The target is 2-amino-4-hydroxy-6-hydroxymethyldihydropteridine diphosphokinase from Acinetobacter.

Target sequence: MNATVTCYLLALASNQQPHQYFQFARSALAQLGRVHWSKVYLIPCRDSIGADYWNAACLLESQLSAKQMQQWSKELEQQAGRIRPSHCITLDVDVIAWGNNLQQLNFNSRKMPLPLDVRIPLQDVGVKLQPQKIQHPYPCWNIDMLD

Starting antibody Fv, numbered sequentially along each chain: VH: QVQLVQSGAEVKKPGSSVKVSCKASGGSLKFQFISWVRQAPGQGLEWMGWILPFDSNTNYAQKFQGRVIITADESSNTAYMELNSLKSEDTAVYYCAKRTYSKESSSVYDYPLPLNIWGQGTMVTVSS VL: DIVLTQTPLSLPVSLGDQASISCRSSQSLLHSDGDSYLHWYLQKPGQSPKLLIYKASNRLSGVPDRFSGSGSGTDFTLKISRVEAEDLGVYFCSQDLGQSPVTFGAGTKLELK

Backbone model:
Amino acid sequence: MNATVTCYLLALASNQQPHQYFQFARSALAQLGRVHWSKVYLIPCRDSIGADYWNAACLLESQLSAKQMQQWSKELEQQAGRIRPSHCITLDVDVIAWGNNLQQLNFNSRKMPLPLDVRIPLQDVGVKLQPQKIQHPYPCWNIDMLD
Amino acid sequence: QVQLVQSGAEVKKPGSSVKVSCKASGGSLKFQFISWVRQAPGQGLEWMGWILPFDSNTNYAQKFQGRVIITADESSNTAYMELNSLKSEDTAVYYCAKRTYSKESSSVYDYPLPLNIWGQGTMVTVSS
Amino acid sequence: DIVLTQTPLSLPVSLGDQASISCRSSQSLLHSDGDSYLHWYLQKPGQSPKLLIYKASNRLSGVPDRFSGSGSGTDFTLKISRVEAEDLGVYFCSQDLGQSPVTFGAGTKLELK
């Protein structure tokens, strides 16, 4: 068999023109490989300072190495015009975990512990972080809302 | 939709080099794979390699390793294929091509289609 | 490397005939997701290849339903139920798992008798 693929767990967030920037991210990620999307959730800013966020997660199968995936994500954020530090986020794409398959994911220690706005969408892509489904009041939509 | 437009036909002598360009419109090449494929007259298609422009990462088919150089220029949104030490057997139409992804489902999956957007092709003739 | 063997290499037909083209892979193209990553292209004279069928049996949007693909693993078939003039050209199978390398069969020329 030919190339080795790695499963990447990614978390996306935006509170500035989120429809536009989620469309941008979705189109770009699909060029790298097969993507399994969570729903898109509308979740208040953790600090209550900024606008509410669109939050989603996905599982991406790609031949990129972890180092390449992290750099690719940073370049994508820069293309979206992200300015740091800021409470106005056009696009945030975090590489949360990677591994050979969903059962063998290695979580990025710098992203742990995972915040609620990441843990909620992760439930949709087959990542079992805890025995019970997280109860929450946040509205959500399927990713095809971007169509 | 992305469109790929290639440079014009070239006539080359054996031992020389050719550099074919592939300019994209309707979307950036930076974050996606661009492949090169050739076809000798009356023959099949041969995949030559790809580039991922954001970090200039390349992968070349073994047959072309050492003779092909694939590059990209972000500012002009253009990929290039250079083939060195040309032989008459290198007479072919050279294509650039890229994948798209499926939009036909209301499912939660996006998956890449195989090479689905092709440039118009560049005829390279190698004759003495 | 994966080798794709197409048969026949030339297929003379009359318009309205059914046509059948075979592609055999030297290695299984079955991915762990349950799909076989074998694709079919048509190349008309003077044109770039055009994708018809992806992952063995899925027609690309806009491809007529007279085209059907079947098979899994190593053995694949493209059928045209009633050949039309616009269907004439060279058909290629291709393996592409979204990874390097991509390979192509030698082609089958569909031509009038």

All structures and binding outcomes here come from computational prediction rather than measurement.

## Step 1: VH Val108

Tryptophan in place of VH Val108 probably impairs binding, according to the prediction. In CDR-H3, valine rests against target His36 and forms a backbone hydrogen bond with target Trp37, both strand residues. Tryptophan keeps the bond but trades His36 for target Asp124. The bulky indole may fit poorly beside the strand, and valine stays.

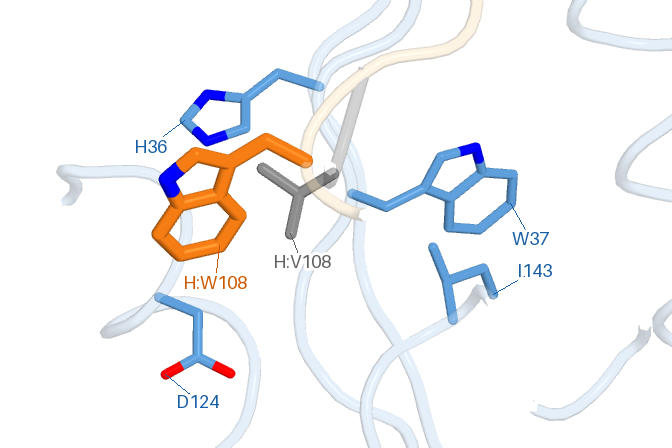
Tryptophan (orange) in place of VH Val108 (gray), with target His36, Trp37, Asp124 and Ile143 (blue). Only one of the repeated predictions is pictured each time, with dashes for its possible hydrogen bonds; some don't hold up in repeat predictions, and the text doesn't count them.

## Step 2: VH Ser106

For glutamate in place of VH Ser106, the predicted change in binding is negligible. This CDR-H3 serine only grazes target Asp144, and glutamate makes no lasting contact. A peripheral side chain can presumably turn toward solvent and avoid a like charge. Serine stays.

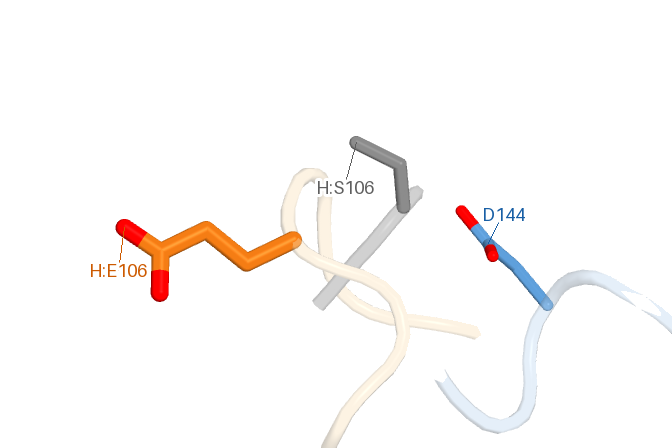
Glutamate in place of VH Ser106, with target Asp144.

## Step 3: VH Arg99

Note on proline in place of VH Arg99: predicted binding goes down. Arginine, early in CDR-H3, brushes target Gln31, while proline has no stable contact. Elsewhere, VH Trp50 and VH Asn57 gain hydrogen bonds to target Gln63 and Gln68 respectively, and VH Phe31 loses target Leu76. Proline restricts the backbone and may shift how the loop sits. Arginine is retained.

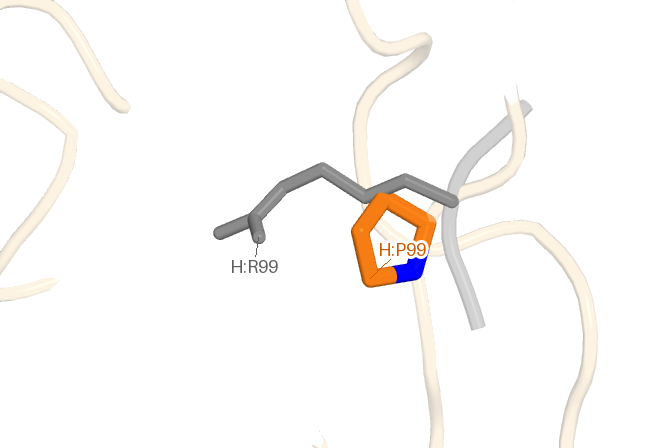
Proline in place of VH Arg99, with no target residue near enough to show.

## Step 4: VH Phe31

Isoleucine in place of VH Phe31 is predicted to improve binding. In CDR-H1, phenylalanine lies against a target helix at Trp72, Glu75, Leu76 and Gln79. Isoleucine gives up Gln79 but keeps the rest, along with the backbone hydrogen bond to Trp72. Meanwhile, target Gln31 exchanges packing with VH Gln32 for a hydrogen bond from VH Lys98.

A compact hydrophobic group may let the loop settle more closely against the helix. This design becomes the running best.

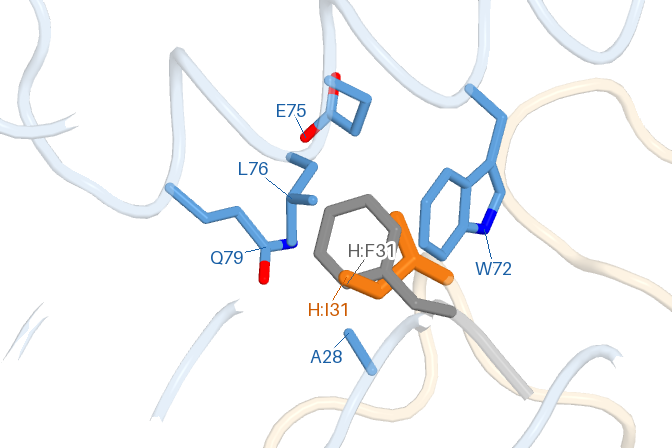
Isoleucine in place of VH Phe31, with target Ala28, Trp72, Glu75, Leu76 and Gln79.

## Step 5: VH Val108

With phenylalanine in place of VH Val108, the computed change in binding is minimal. Like tryptophan, it preserves the backbone bond to target Trp37 and loses the packing on target His36. Losing His36 therefore cannot by itself explain step 1, where the larger ring may be the difficulty. Valine remains.

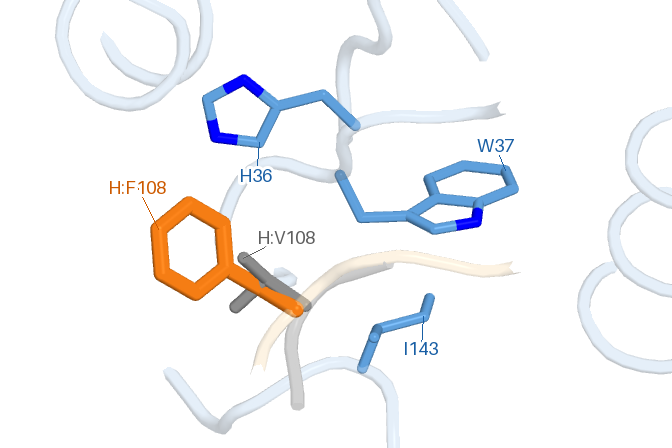
Phenylalanine in place of VH Val108, with target His36, Trp37 and Ile143.

## Step 6: VL Gln27

Note on glutamate in place of VL Gln27: predicted binding stays put. The CDR-L1 glutamine lies against target Met1. Glutamate lets go, and VL Pro101 picks up that residue instead. A chain terminus is often mobile, so this contact is probably worth little. The substitution is dropped.

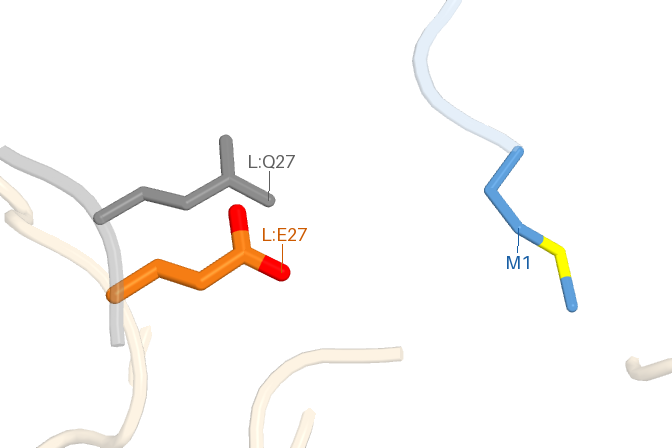
Glutamate in place of VL Gln27, with target Met1.

## Step 7: VH Asp55

Isoleucine in place of VH Asp55 is expected to impair binding. The CDR-H2 aspartate hydrogen-bonds to Gln68 on a target helix. Isoleucine instead presses against target Gln68 and Gln71, while VH Phe54 gains target Glu75. A greasy side chain cannot satisfy glutamine amides, which may be why the added packing does not pay. Aspartate stays.

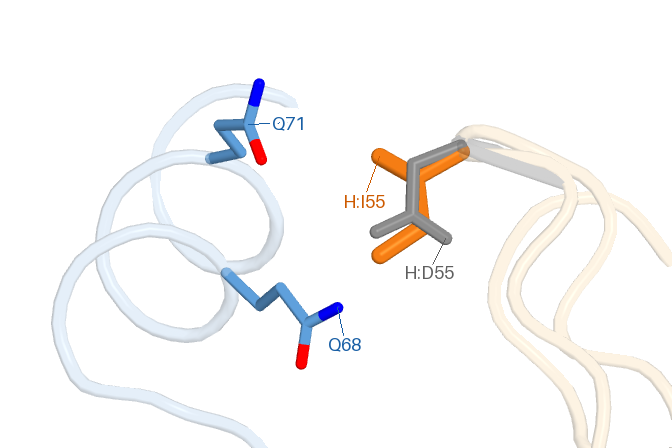
Isoleucine in place of VH Asp55, with target Gln68 and Gln71.

## Step 8: VH Asp110

For lysine in place of VH Asp110, the predicted change in binding is a large decrease. This CDR-H3 aspartate forms a salt bridge with target Arg26, hydrogen-bonds to target Trp37, and nestles against Arg26 and Ala30 of the target helix. Lysine retains only the backbone bond to target Val35.

The likely cause is that charge reversal removes the side-chain network and brings a positive group near the arginine. Aspartate is retained.

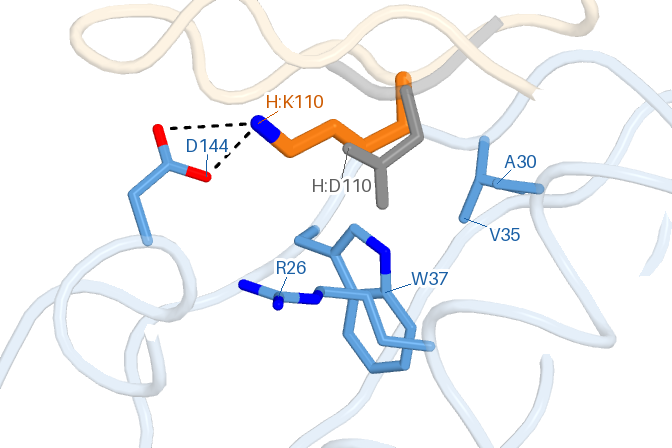
Lysine in place of VH Asp110, with target Arg26, Ala30, Val35, Trp37 and Asp144.

## Step 9: VH Phe54

Note on asparagine in place of VH Phe54: computed binding holds about level. The CDR-H2 ring covers target Gln71 and Trp72, whereas asparagine meets target Glu75. VH Asp55 loses its bond to target Gln68, but VH Phe33 gains target Leu64 and VL Ser100 gains a backbone hydrogen bond to target Gln63.

These gains may offset the losses. Since the Gln68 bond can go without penalty here, its loss may be only part of the problem in step 7. Phenylalanine stays.

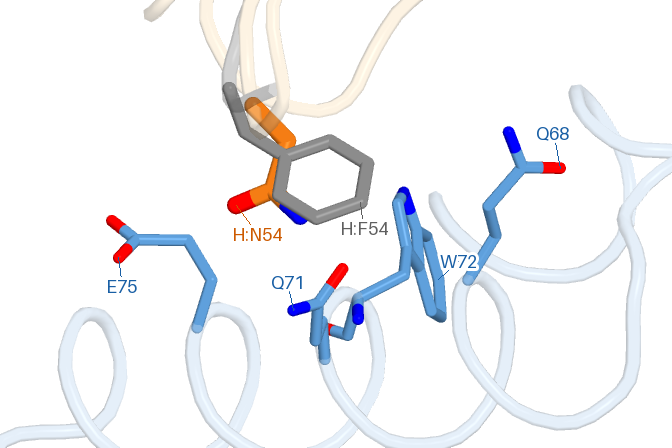
Asparagine in place of VH Phe54, with target Gln68, Gln71, Trp72 and Glu75.

## Step 10: VH Tyr101

Isoleucine in place of VH Tyr101 probably makes no difference to predicted binding. The CDR-H3 tyrosine spans Ser27, Ala30 and Gln31 on a target helix. Isoleucine still covers Ser27 and Ala30, and VH Gln32 takes over Gln31. Nonpolar cover seems sufficient here, without a ring or hydroxyl. The running best keeps tyrosine.

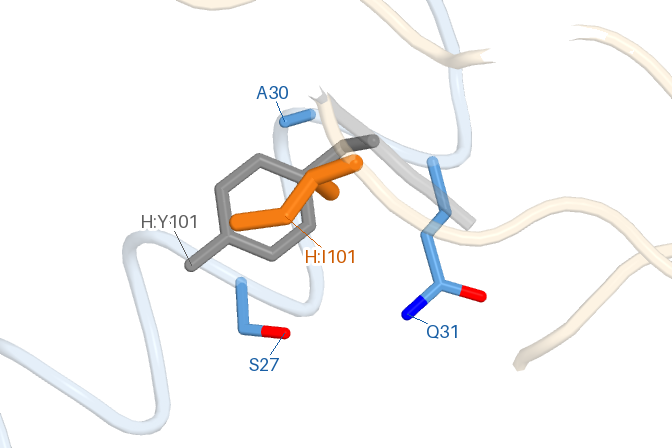
Isoleucine in place of VH Tyr101, with target Ser27, Ala30 and Gln31.

## Step 11: VL Gly98

With phenylalanine in place of VL Gly98, the predicted change in binding is an increase. Glycine, in CDR-L3, is in faint contact with target Leu32 and Gln63, and phenylalanine merely skims Gln63. The contacts do not explain the gain, though replacing a flexible glycine might steady the loop. The substitution joins VH Ile31 in the running best.

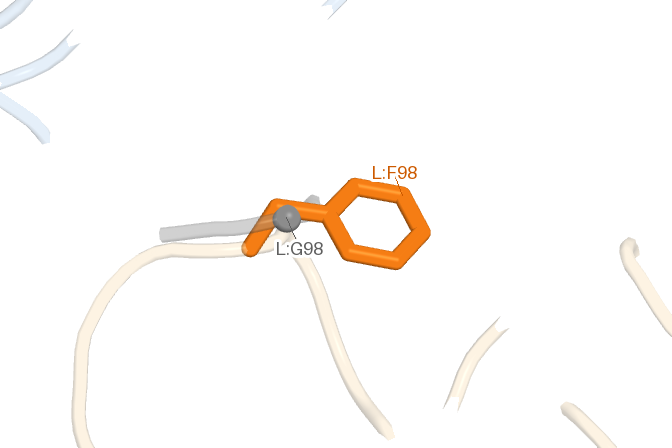
Phenylalanine in place of VL Gly98, with no target residue near enough to show.

## Step 12: VH Leu52

Note on valine in place of VH Leu52: predicted binding falls sharply. The CDR-H2 leucine sits against Leu64 in a target loop, which the shorter valine hardly reaches. VH Phe33 gains that leucine, VH Phe54 gains target Glu75 and VH Asn57 bonds to target Gln68, while VH Pro112 loses target Gln31.

This rearrangement apparently cannot replace a snug leucine pair, suggesting that reach matters as well as hydrophobicity. Leucine stays.

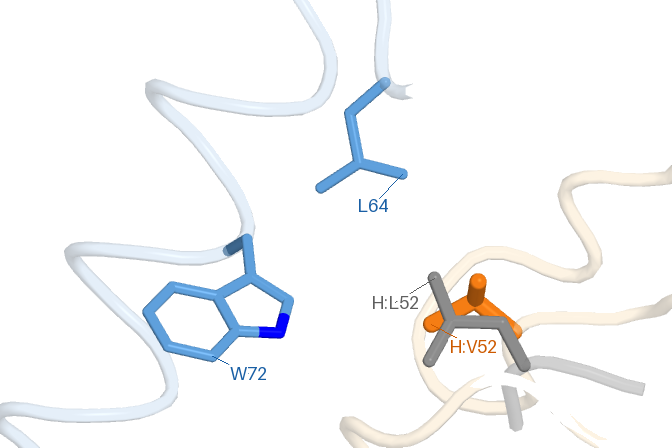
Valine in place of VH Leu52, with target Leu64 and Trp72.

## Step 13: VH Pro112

Tyrosine in place of VH Pro112 is predicted to impair binding severely. The CDR-H3 proline rests on target Gln31 and Gly33, where a helix gives way to a loop. Tyrosine keeps both and adds target Ala30. VH Gln32 also reaches target Gln31, but VH Tyr101 exchanges target Ser27 for a hydrogen bond to target Arg26, and VH Lys103 loses its salt bridge to target Asp147.

These shifts suggest that CDR-H3 changes shape without the proline, so proline remains.

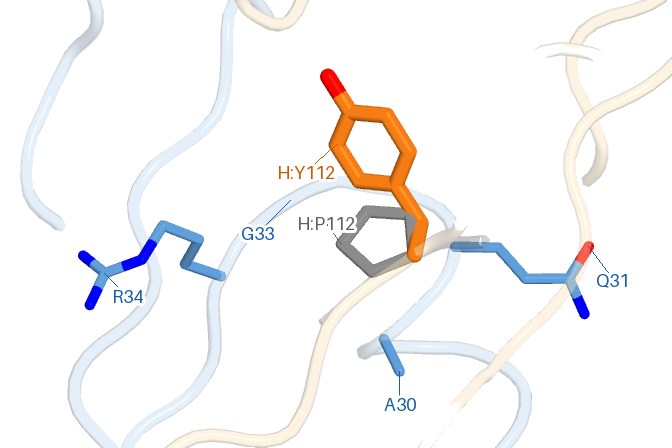
Tyrosine in place of VH Pro112, with target Ala30, Gln31, Gly33 and Arg34.

## Step 14: VL Pro101

For glutamate in place of VL Pro101, the modelled change in binding is essentially none. Neither residue holds a lasting target contact from this CDR-L3 position, although VH Arg99 gains a hydrogen bond to the backbone of target Gln31. This proline seems dispensable, but the substitution offers no advantage and is set aside.

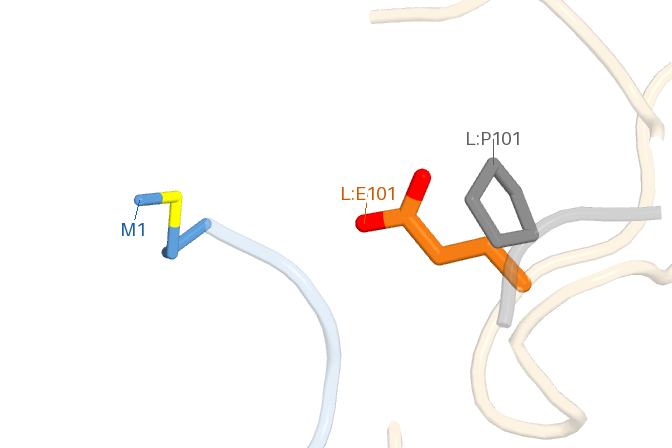
Glutamate in place of VL Pro101, with target Met1.

## Step 15: VH Tyr109

Note on methionine in place of VH Tyr109: expected binding is about unchanged. The CDR-H3 tyrosine lies across target Arg34 and His36. Methionine keeps both and adds target Val35, while VH Phe33 gains target Gln63 and VH Arg99 bonds to the backbone of target Gln31. A long, flexible side chain apparently covers this surface as well as a ring does. Tyrosine stays.

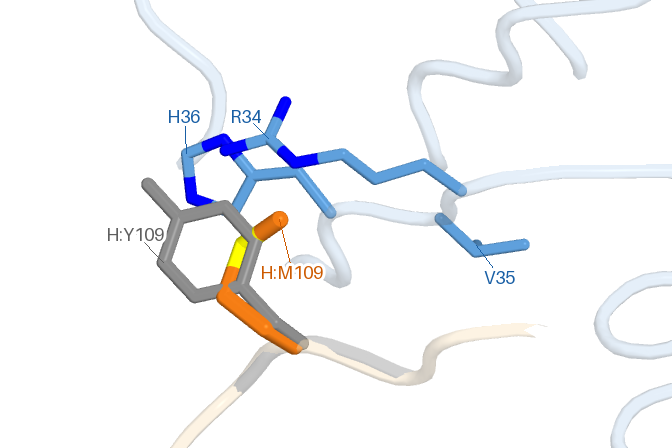
Methionine in place of VH Tyr109, with target Arg34, Val35 and His36.

## Step 16: VH Pro112

Asparagine in place of VH Pro112 is expected to impair binding greatly. It preserves the contacts with target Gln31 and Gly33. VH Gln32 and VH Phe33 gain packing, and VH Asp55 loses its bond to target Gln68.

A large aromatic and a small polar residue both fare badly while keeping the local contacts. The simplest inference is that proline's ring holds the loop in a useful shape, and it is retained.

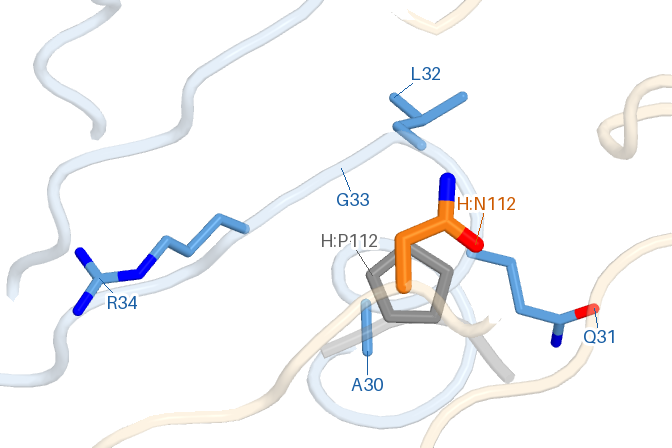
Asparagine in place of VH Pro112, with target Ala30, Gln31, Leu32, Gly33 and Arg34.

## Step 17: VH Tyr109

With glycine in place of VH Tyr109, the predicted change in binding is a steep decrease. Packing on target Arg34 and His36 disappears, leaving only a glancing contact with target Val35. A new salt bridge from VH Glu104 to target Arg34 and packing of VH Phe33 on target Gln63 do not compensate.

Since methionine is tolerated, the position probably needs side-chain bulk, and glycine may also loosen the backbone between the residues that pair with the target strand. Tyrosine stays.

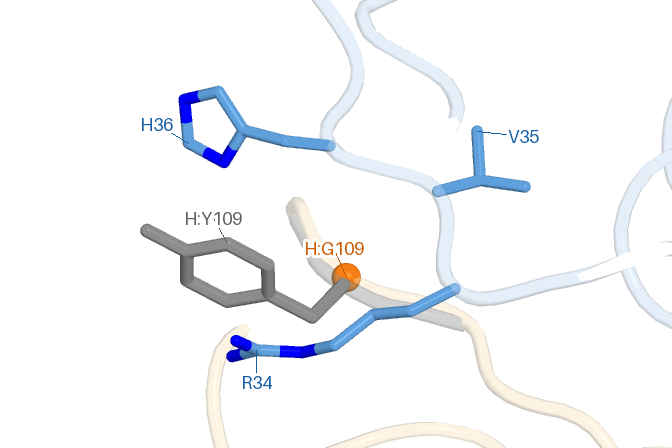
Glycine in place of VH Tyr109, with target Arg34, Val35 and His36.

## What this target asks of a binder

The best design overall carries isoleucine in place of VH Phe31 and phenylalanine in place of VL Gly98. It is predicted to bind far better than the starting design, with a confidently modelled interface.

Final sequence: VH: QVQLVQSGAEVKKPGSSVKVSCKASGGSLKIQFISWVRQAPGQGLEWMGWILPFDSNTNYAQKFQGRVIITADESSNTAYMELNSLKSEDTAVYYCAKRTYSKESSSVYDYPLPLNIWGQGTMVTVSS VL: DIVLTQTPLSLPVSLGDQASISCRSSQSLLHSDGDSYLHWYLQKPGQSPKLLIYKASNRLSGVPDRFSGSGSGTDFTLKISRVEAEDLGVYFCSQDLFQSPVTFGAGTKLELK

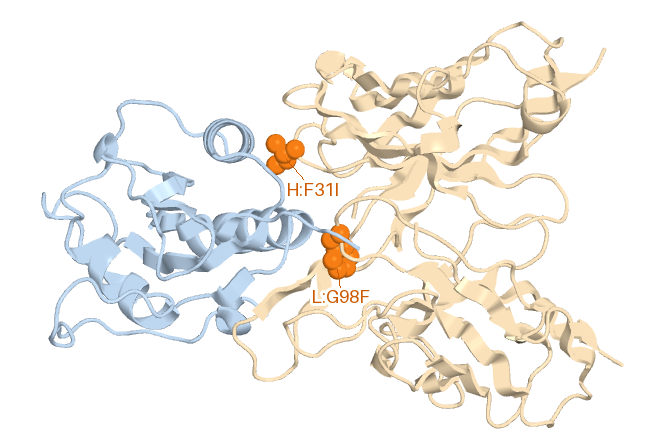
The final complex, with the target in pale blue, the binder in pale orange and the substituted side chains as orange spheres.

The predictions favor a CDR-H3 that pairs backbone to backbone with target Val35 and Trp37. Along it, they favor aspartate at VH 110 facing target Arg26, a substantial side chain at VH 109 over target Arg34 and His36, and proline at VH 112. Valine or phenylalanine serves at VH 108, and tyrosine or isoleucine at VH 101.

On the neighboring surface, they favor a compact hydrophobic residue at VH 31 against target Trp72, leucine at VH 52 reaching target Leu64, and aspartate over isoleucine at VH 55 beside target Gln68. VH Lys30 forms a salt bridge with target Glu75 in both the starting and final models, though its value is untested. Phenylalanine is preferred to glycine at VL 98, for reasons the contacts leave open.

The predictions disfavor reversing the charge at VH 110, shortening VH 52, removing the side chain at VH 109, replacing VH Pro112, and placing proline at VH 99 or tryptophan at VH 108. Added contacts alone are a poor guide, since several substitutions gain them while predicted binding falls.